Editing a minibinder against the serine/threonine-protein kinase RsbW from Actinomycetota

Target sequence: MTAQPSGADAPTTVSIAAGPLVGPILRRVVGMLAARADLPLDRLDDAVLVADLIAARAPAHVLHGTVDVAFEPGPRTLSLRVGPLRPGGGDALVVDAAVPGVGNVIEQLADELRVAPEGEREFLLVRLEYANAAN

Starting binder: SDDDEIEVELIDEETGQKTTIRFPSADEAFLFLYQLGDFRPELLSAEDGVARFRQVIAGHTYSVTLRPR

Backbone model:
Amino acid sequence: MTAQPSGADAPTTVSIAAGPLVGPILRRVVGMLAARADLPLDRLDDAVLVADLIAARAPAHVLHGTVDVAFEPGPRTLSLRVGPLRPGGGDALVVDAAVPGVGNVIEQLADELRVAPEGEREFLLVRLEYANAAN
Amino acid sequence: SDDDEIEVELIDEETGQKTTIRFPSADEAFLFLYQLGDFRPELLSAEDGVARFRQVIAGHTYSVTLRPR
Repeated sequence: MTAQPSGADAPTTVSIAAGPLVGPILRRVVGMLAARADLPLDRLDDAVLVADLIAARAPAHVLHGTVDVAFEPGPRTLSLRVGPLRPGGGDALVVDAAVPGVGNVIEQLADELRVAPEGEREFLLVRLEYANAAN
Repeated sequence: SDDDEIEVELIDEETGQKTTIRFPSADEAFLFLYQLGDFRPELLSAEDGVARFRQVIAGHTYSVTLRPR
């Protein structure tokens, strides 16, 4: 609970019409923000992979035909709030990212992953941290 | 304000589909725009705090507007 937001009275947000731009835009924004949060190269690659998975899966679960994401970069962290999604859409999005024999890629890469209900909507929350400083 | 939030709006010139991105600063919005497409964006106008560009992404042409919010 001890969050320290960095420079974020106005978070970066995207609202992308479901279609060919979801992947390119989400990948680019996530890469920019992960780099500005000082994530190391392997976590930056992880963040981009998470963005790709969200871009591929989120369109099927969004409430209104746009993929909406709010970002909060921090010192050495990046958080994403994906939605609004249809009821059950957060769990479904995560399940869609599962790879047989490998497991759930978003769960493996994210330091926090949860579905947050908000009234009759829900949101998927993803956080990436500087997780490999020991190496 | 000290850093006006900047909205970037892309409109696909063929379909009319709209995408918006809101950045907390102009620096982030311009960095995004210059990294997004295959080519540097073409500045079309800049007046009254609103900048307009043309951008090509994966063979599709977009009208791009940056404005304070």

All structures and effects described here come from comparing computed models of the complex, and none has been measured.

1. I21→Q probably impairs binding severely. In the starting design, our first baseline, I21 sits on the binder's second strand and packs against target V14 and I25. With glutamine, the model finds no reliable binding arrangement. A likely reason is that this nonpolar patch offers the amide nothing to replace its hydrogen bonds to water. I21 stays.

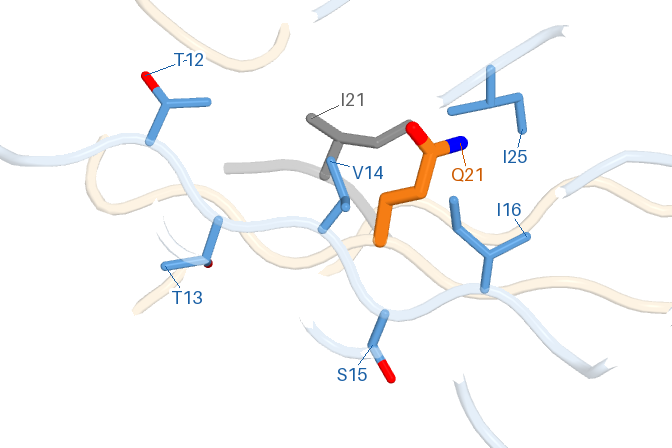
I21→Q near target V14, I16 and I25, with the old side chain in gray, the new one in orange and target residues in blue. These views use one predicted model apiece and draw its polar contacts as dashes; the description keeps to bonds found in a majority of the models.

2. T20→V with F32→Y is a large predicted loss for binding, and the complex can no longer be placed with confidence. Binder T20 pairs its backbone with target S15, while F32, on the binder's first helix, lies against target I25, R28, V29 and M32. Adding a hydroxyl in that largely greasy site could be costly, but the two edits cannot be separated. Both are dropped.

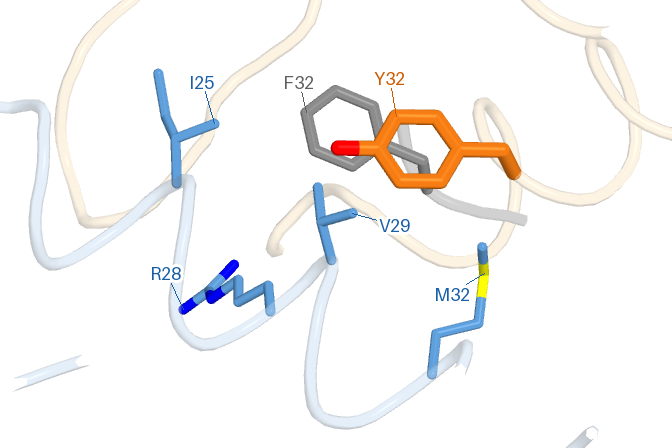
F32→Y among target I25, R28, V29 and M32.

3. Our model suggests that I21→V enhances recognition of the target. Valine keeps the packing on target V14 and I25. Elsewhere, binder T19 gains a hydrogen bond to the backbone of target A17 and binder L36 reaches target P24, although the binder's own P24 loses target T12. The smaller nonpolar side chain may let the strand settle more comfortably. This becomes the baseline.

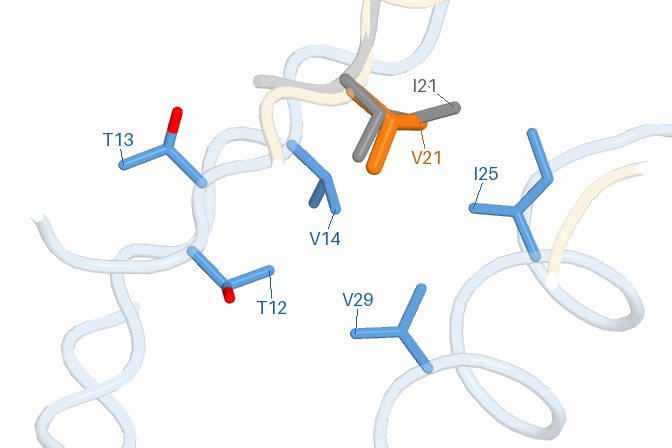
I21→V beside target V14 and I25.

4. The binder with T19→Y is expected to underperform the baseline. On the second strand, T19 packs on target I16 and hydrogen-bonds to the A17 backbone. Tyrosine touches more of the target (I16, G19, L21 and I25), and binder Q17 picks up a bond to the target A18 backbone, but the A17 bond disappears. Broader contact apparently does not replace threonine's close polar fit, so T19 stays.

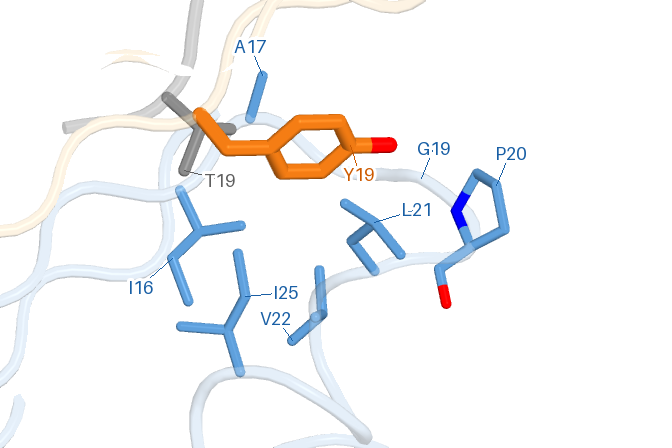
T19→Y with target I16, A17, G19, L21 and I25.

5. F23→Y with E28→Q probably weakens binding a great deal. Binder F23 rests on target T12 at the end of the second strand, and E28, on the first helix, forms a salt bridge with target R36. The edits add a hydroxyl and remove a charge, but the variant has no dependable pose to show which matters. Neither is kept.

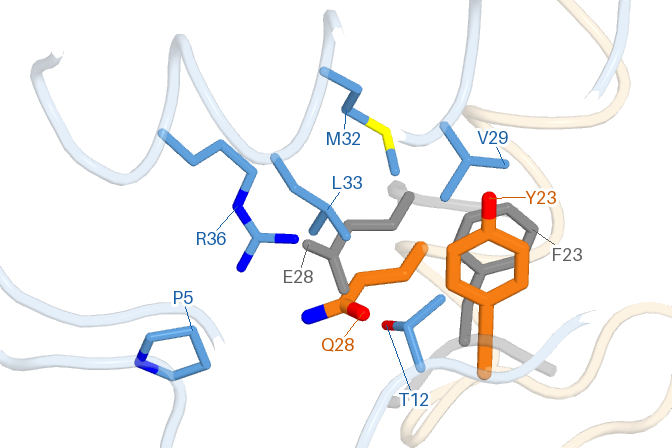
F23→Y and E28→Q near target T12, M32 and R36.

6. T19→E is a large loss for predicted binding, leaving no credible docked structure. Glutamate removes the hydroxyl that bonds to target A17 and would bring a charge close to nonpolar I16. Taken with the tyrosine result, this suggests the site prefers a compact side chain that can donate a hydrogen bond. The baseline is unchanged.

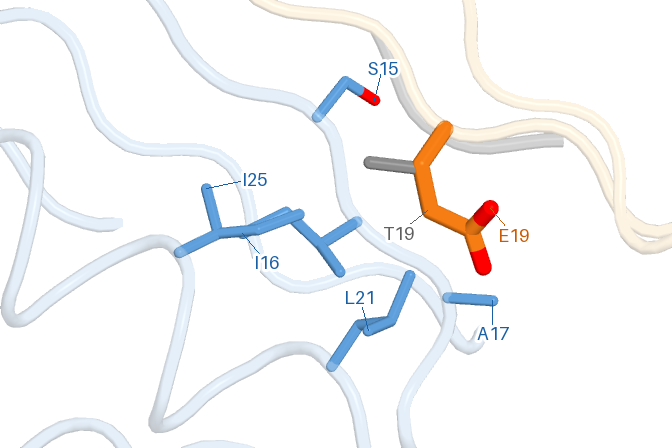
T19→E near target I16, A17, L21 and I25.

7. Our model suggests that E28→L has little effect on recognition. The salt bridge to target R36 is gone, but leucine still lies against that arginine and also reaches target M32. Either the new packing compensates or the bridge contributes little. With no clear gain, E28 stays.

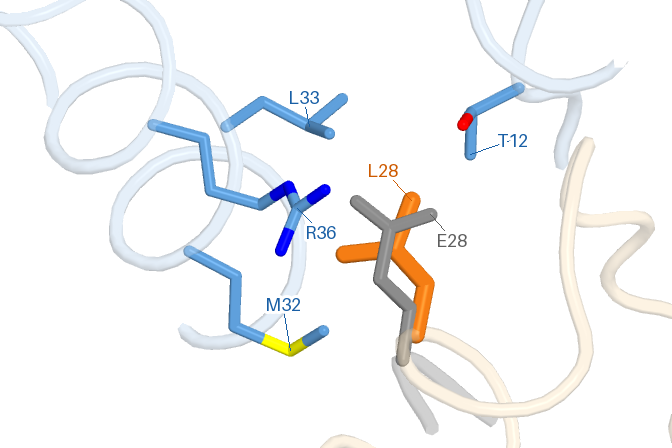
E28→L beside target M32 and R36.

8. The binder with Y62→F is predicted to bind less well than the baseline. Either ring, on the binder's fifth strand, packs on target L21. The differences lie elsewhere: binder T19 gains target I25 but loses its bond to A17, and binder L36 loses target P24. The hydroxyl may help hold the interface in position, though the contacts do not show how. Y62 stays.

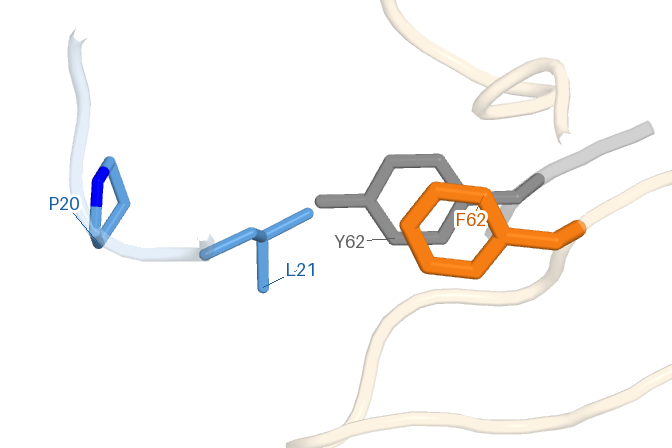
Y62→F next to target P20 and L21.

9. E5→K with K18→S probably impairs binding. Binder E5, in a loop, only grazes target P11, whereas the lysine packs on target A10. Binder position 18, on the second strand, skims target S15 and A17 with either side chain. Binder T19 and H60 gain target L21 and P20, respectively, while binder F23 and L31 lose target T12 and M32. That trade may be unfavorable, but it cannot be assigned to one edit. Both are discarded.

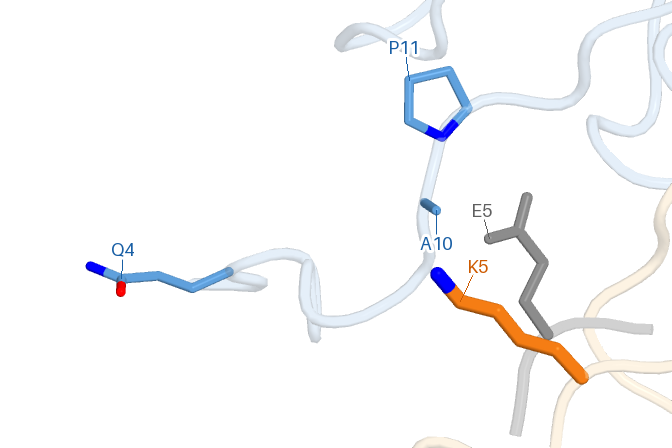
E5→K near target A10 and P11.

10. R22→V is a computed loss for binding. This second-strand residue of the binder pairs with target T13 through its backbone, and valine preserves that bond. The only contact lost is between neighboring binder F23 and target T12. Arginine may help position this end of the strand, so even a backbone-bonding residue is not necessarily free to change. R22 stays.

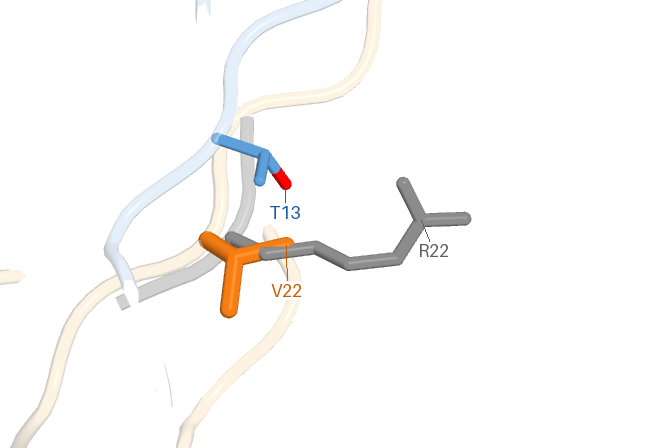
R22→V opposite target T13.

11. Our model suggests that R22→E greatly hinders recognition, with no trustworthy pose remaining. Removing the positive charge hurts, and reversing it hurts more, which hints at an electrostatic role. The baseline shows only the backbone bond to target T13, however, so the contacts do not explain it. The edit is dropped.

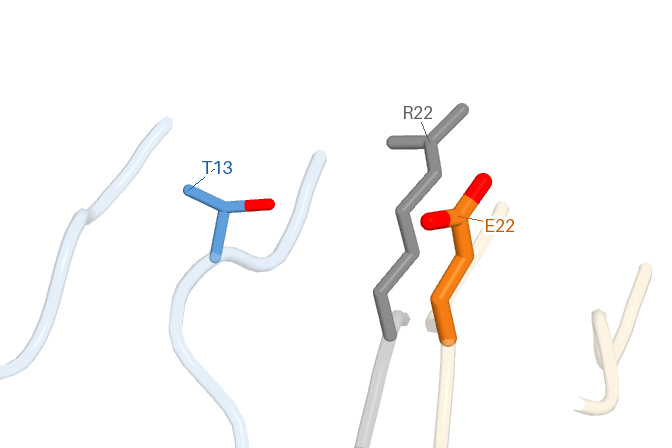
R22→E opposite target T13.

12. The binder with F23→Y and L36→N is expected to fall far short of the baseline, and its placement is unresolved. In the baseline, binder F23 touches target T12, and L36, on the first helix, covers target P24 and I25. Both edits make nonpolar contacts more polar. F23→Y has now appeared in two heavily penalized variants, but never alone, so it is only a suspect. Neither edit is kept.

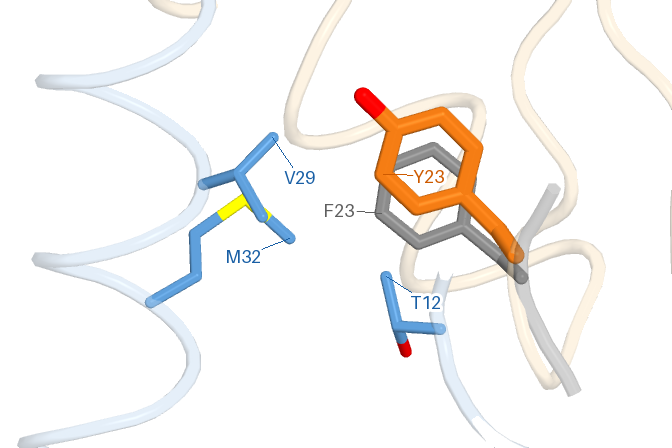
F23→Y near target T12, V29 and M32, with the variant laid onto the earlier design's pose.

13. V21→M with L36→Y probably makes little difference to binding. Methionine keeps target V14 but loses I25, and the tyrosine makes no lasting target contact. Binder Q17 and T19 let go of target A17, and binder F32 loses target I25. In exchange, binder D12, T19 and F23 reach target L21, I25 and M32, respectively. The gains and losses seem to cancel, and the baseline stands.

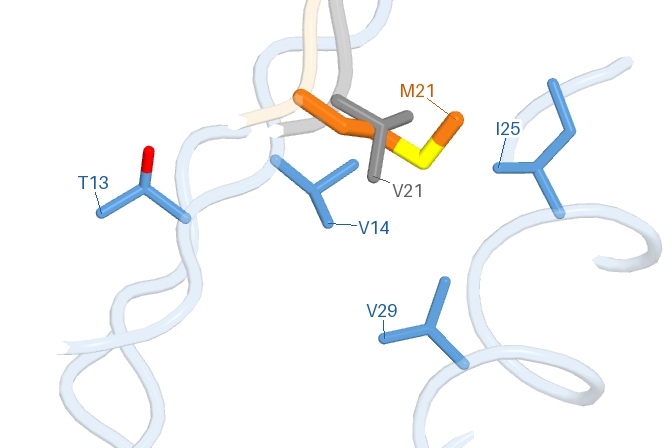
V21→M beside target V14 and I25.

14. I57→V is a large predicted gain for binding. On the binder's fourth strand, isoleucine packs on target L21, and valine touches both L21 and target P24. Binder L10 and T19 also close in on target L21, and binder H60 reaches target P20. Removing one carbon plausibly lets the sheet sit closer around the start of the target helix. This is the new baseline.

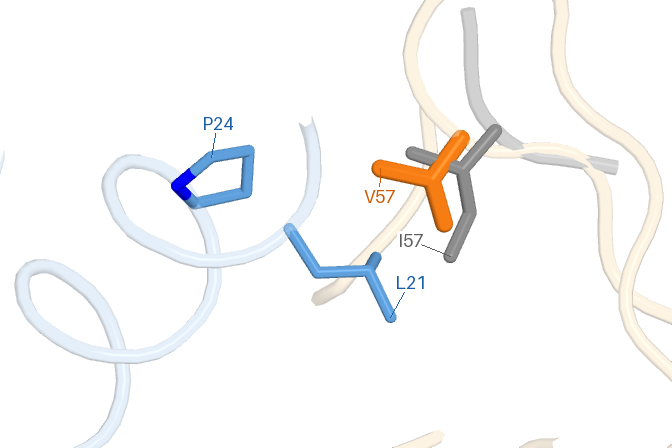
I57→V against target L21 and P24.

15. Our model suggests that S1→L with F32→H strongly hinders recognition, and it cannot settle on a binding mode. Binder S1, at the chain's tip, has no consistent target contact, whereas F32 lies among target I25, R28, V29 and M32. The more polar histidine is therefore the likelier cause, echoing the variant with tyrosine there, though neither is tested alone. Both edits are dropped.

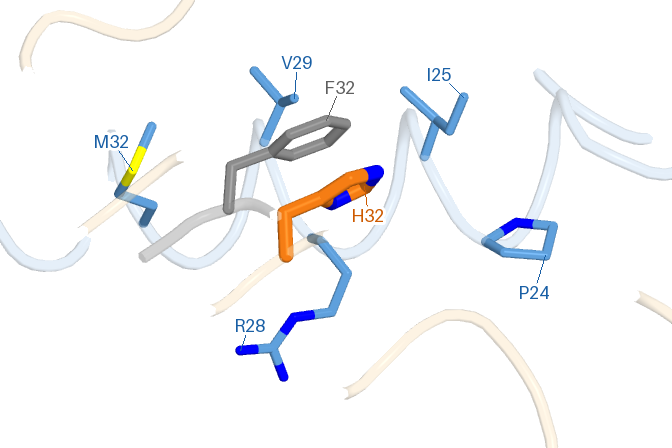
F32→H among target I25, R28, V29 and M32.

16. The binder with T20→I and Q35→G is predicted to outbind the baseline. Isoleucine keeps the backbone pairing with target S15. On the binder's first helix, Q35 packs against target R28 and hydrogen-bonds to it through the backbone, while glycine hardly touches it. Instead, the backbones of binder L31 and F32 now bond to R28. Glycine may make room for the arginine, and isoleucine suits a strand, but neither can be credited alone. Both are carried forward.

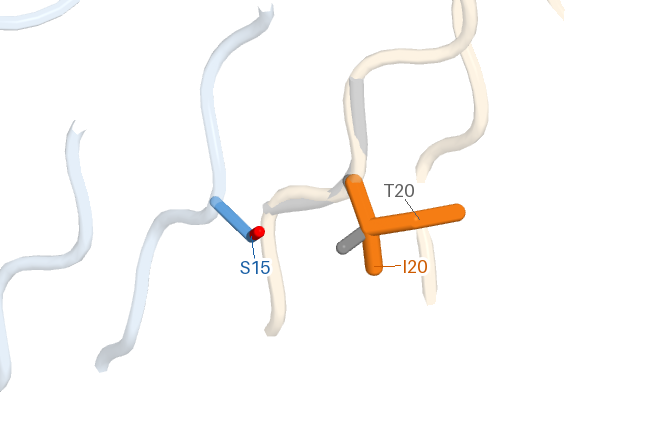
T20→I opposite target S15.

The best design carries T20→I, I21→V, Q35→G and I57→V. It has a confidently modelled interface and is predicted to bind far better than the starting binder.

Final sequence: SDDDEIEVELIDEETGQKTIVRFPSADEAFLFLYGLGDFRPELLSAEDGVARFRQVVAGHTYSVTLRPR

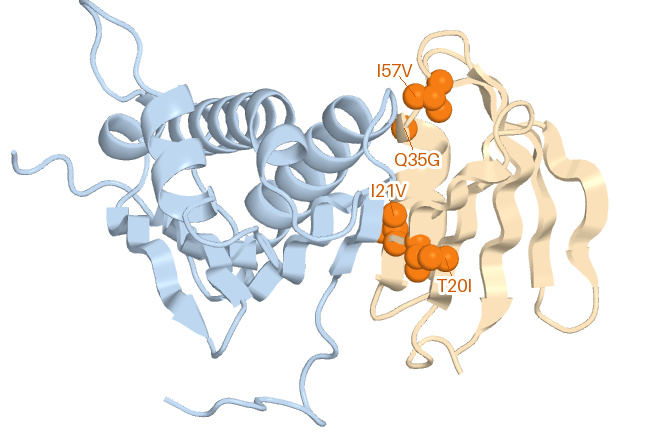
The whole final complex, with the target in pale blue, the binder in pale orange and side chains that differ from the start as orange spheres.

The predictions favor a binder that pairs a strand with the target's strand and covers the adjacent helix with closely fitting nonpolar side chains. Binder positions 20 and 22 supply backbone bonds to target S15 and T13. Between them, position 21 does best with valine against target V14 and I25. Threonine is preferred at 19, for its bond to target A17, and arginine at 22, for less obvious reasons.

Along the target helix, the models favor a small valine at binder position 57, with L10 and Y62 helping to surround target L21. Binder F32 is best left on target I25, V29 and M32, with L31 and L36 alongside, and F23 on target T12. Glycine at 35, tested only with I20, accompanies backbone bonds to target R28. Position 28 accepts either glutamate or leucine.

The changes to avoid, by these predictions, are glutamine at binder position 21, tyrosine or glutamate at 19, valine or glutamate at 22, and loss of the Y62 hydroxyl. More polar rings at 23 and 32 also look risky, although that evidence comes only from paired edits.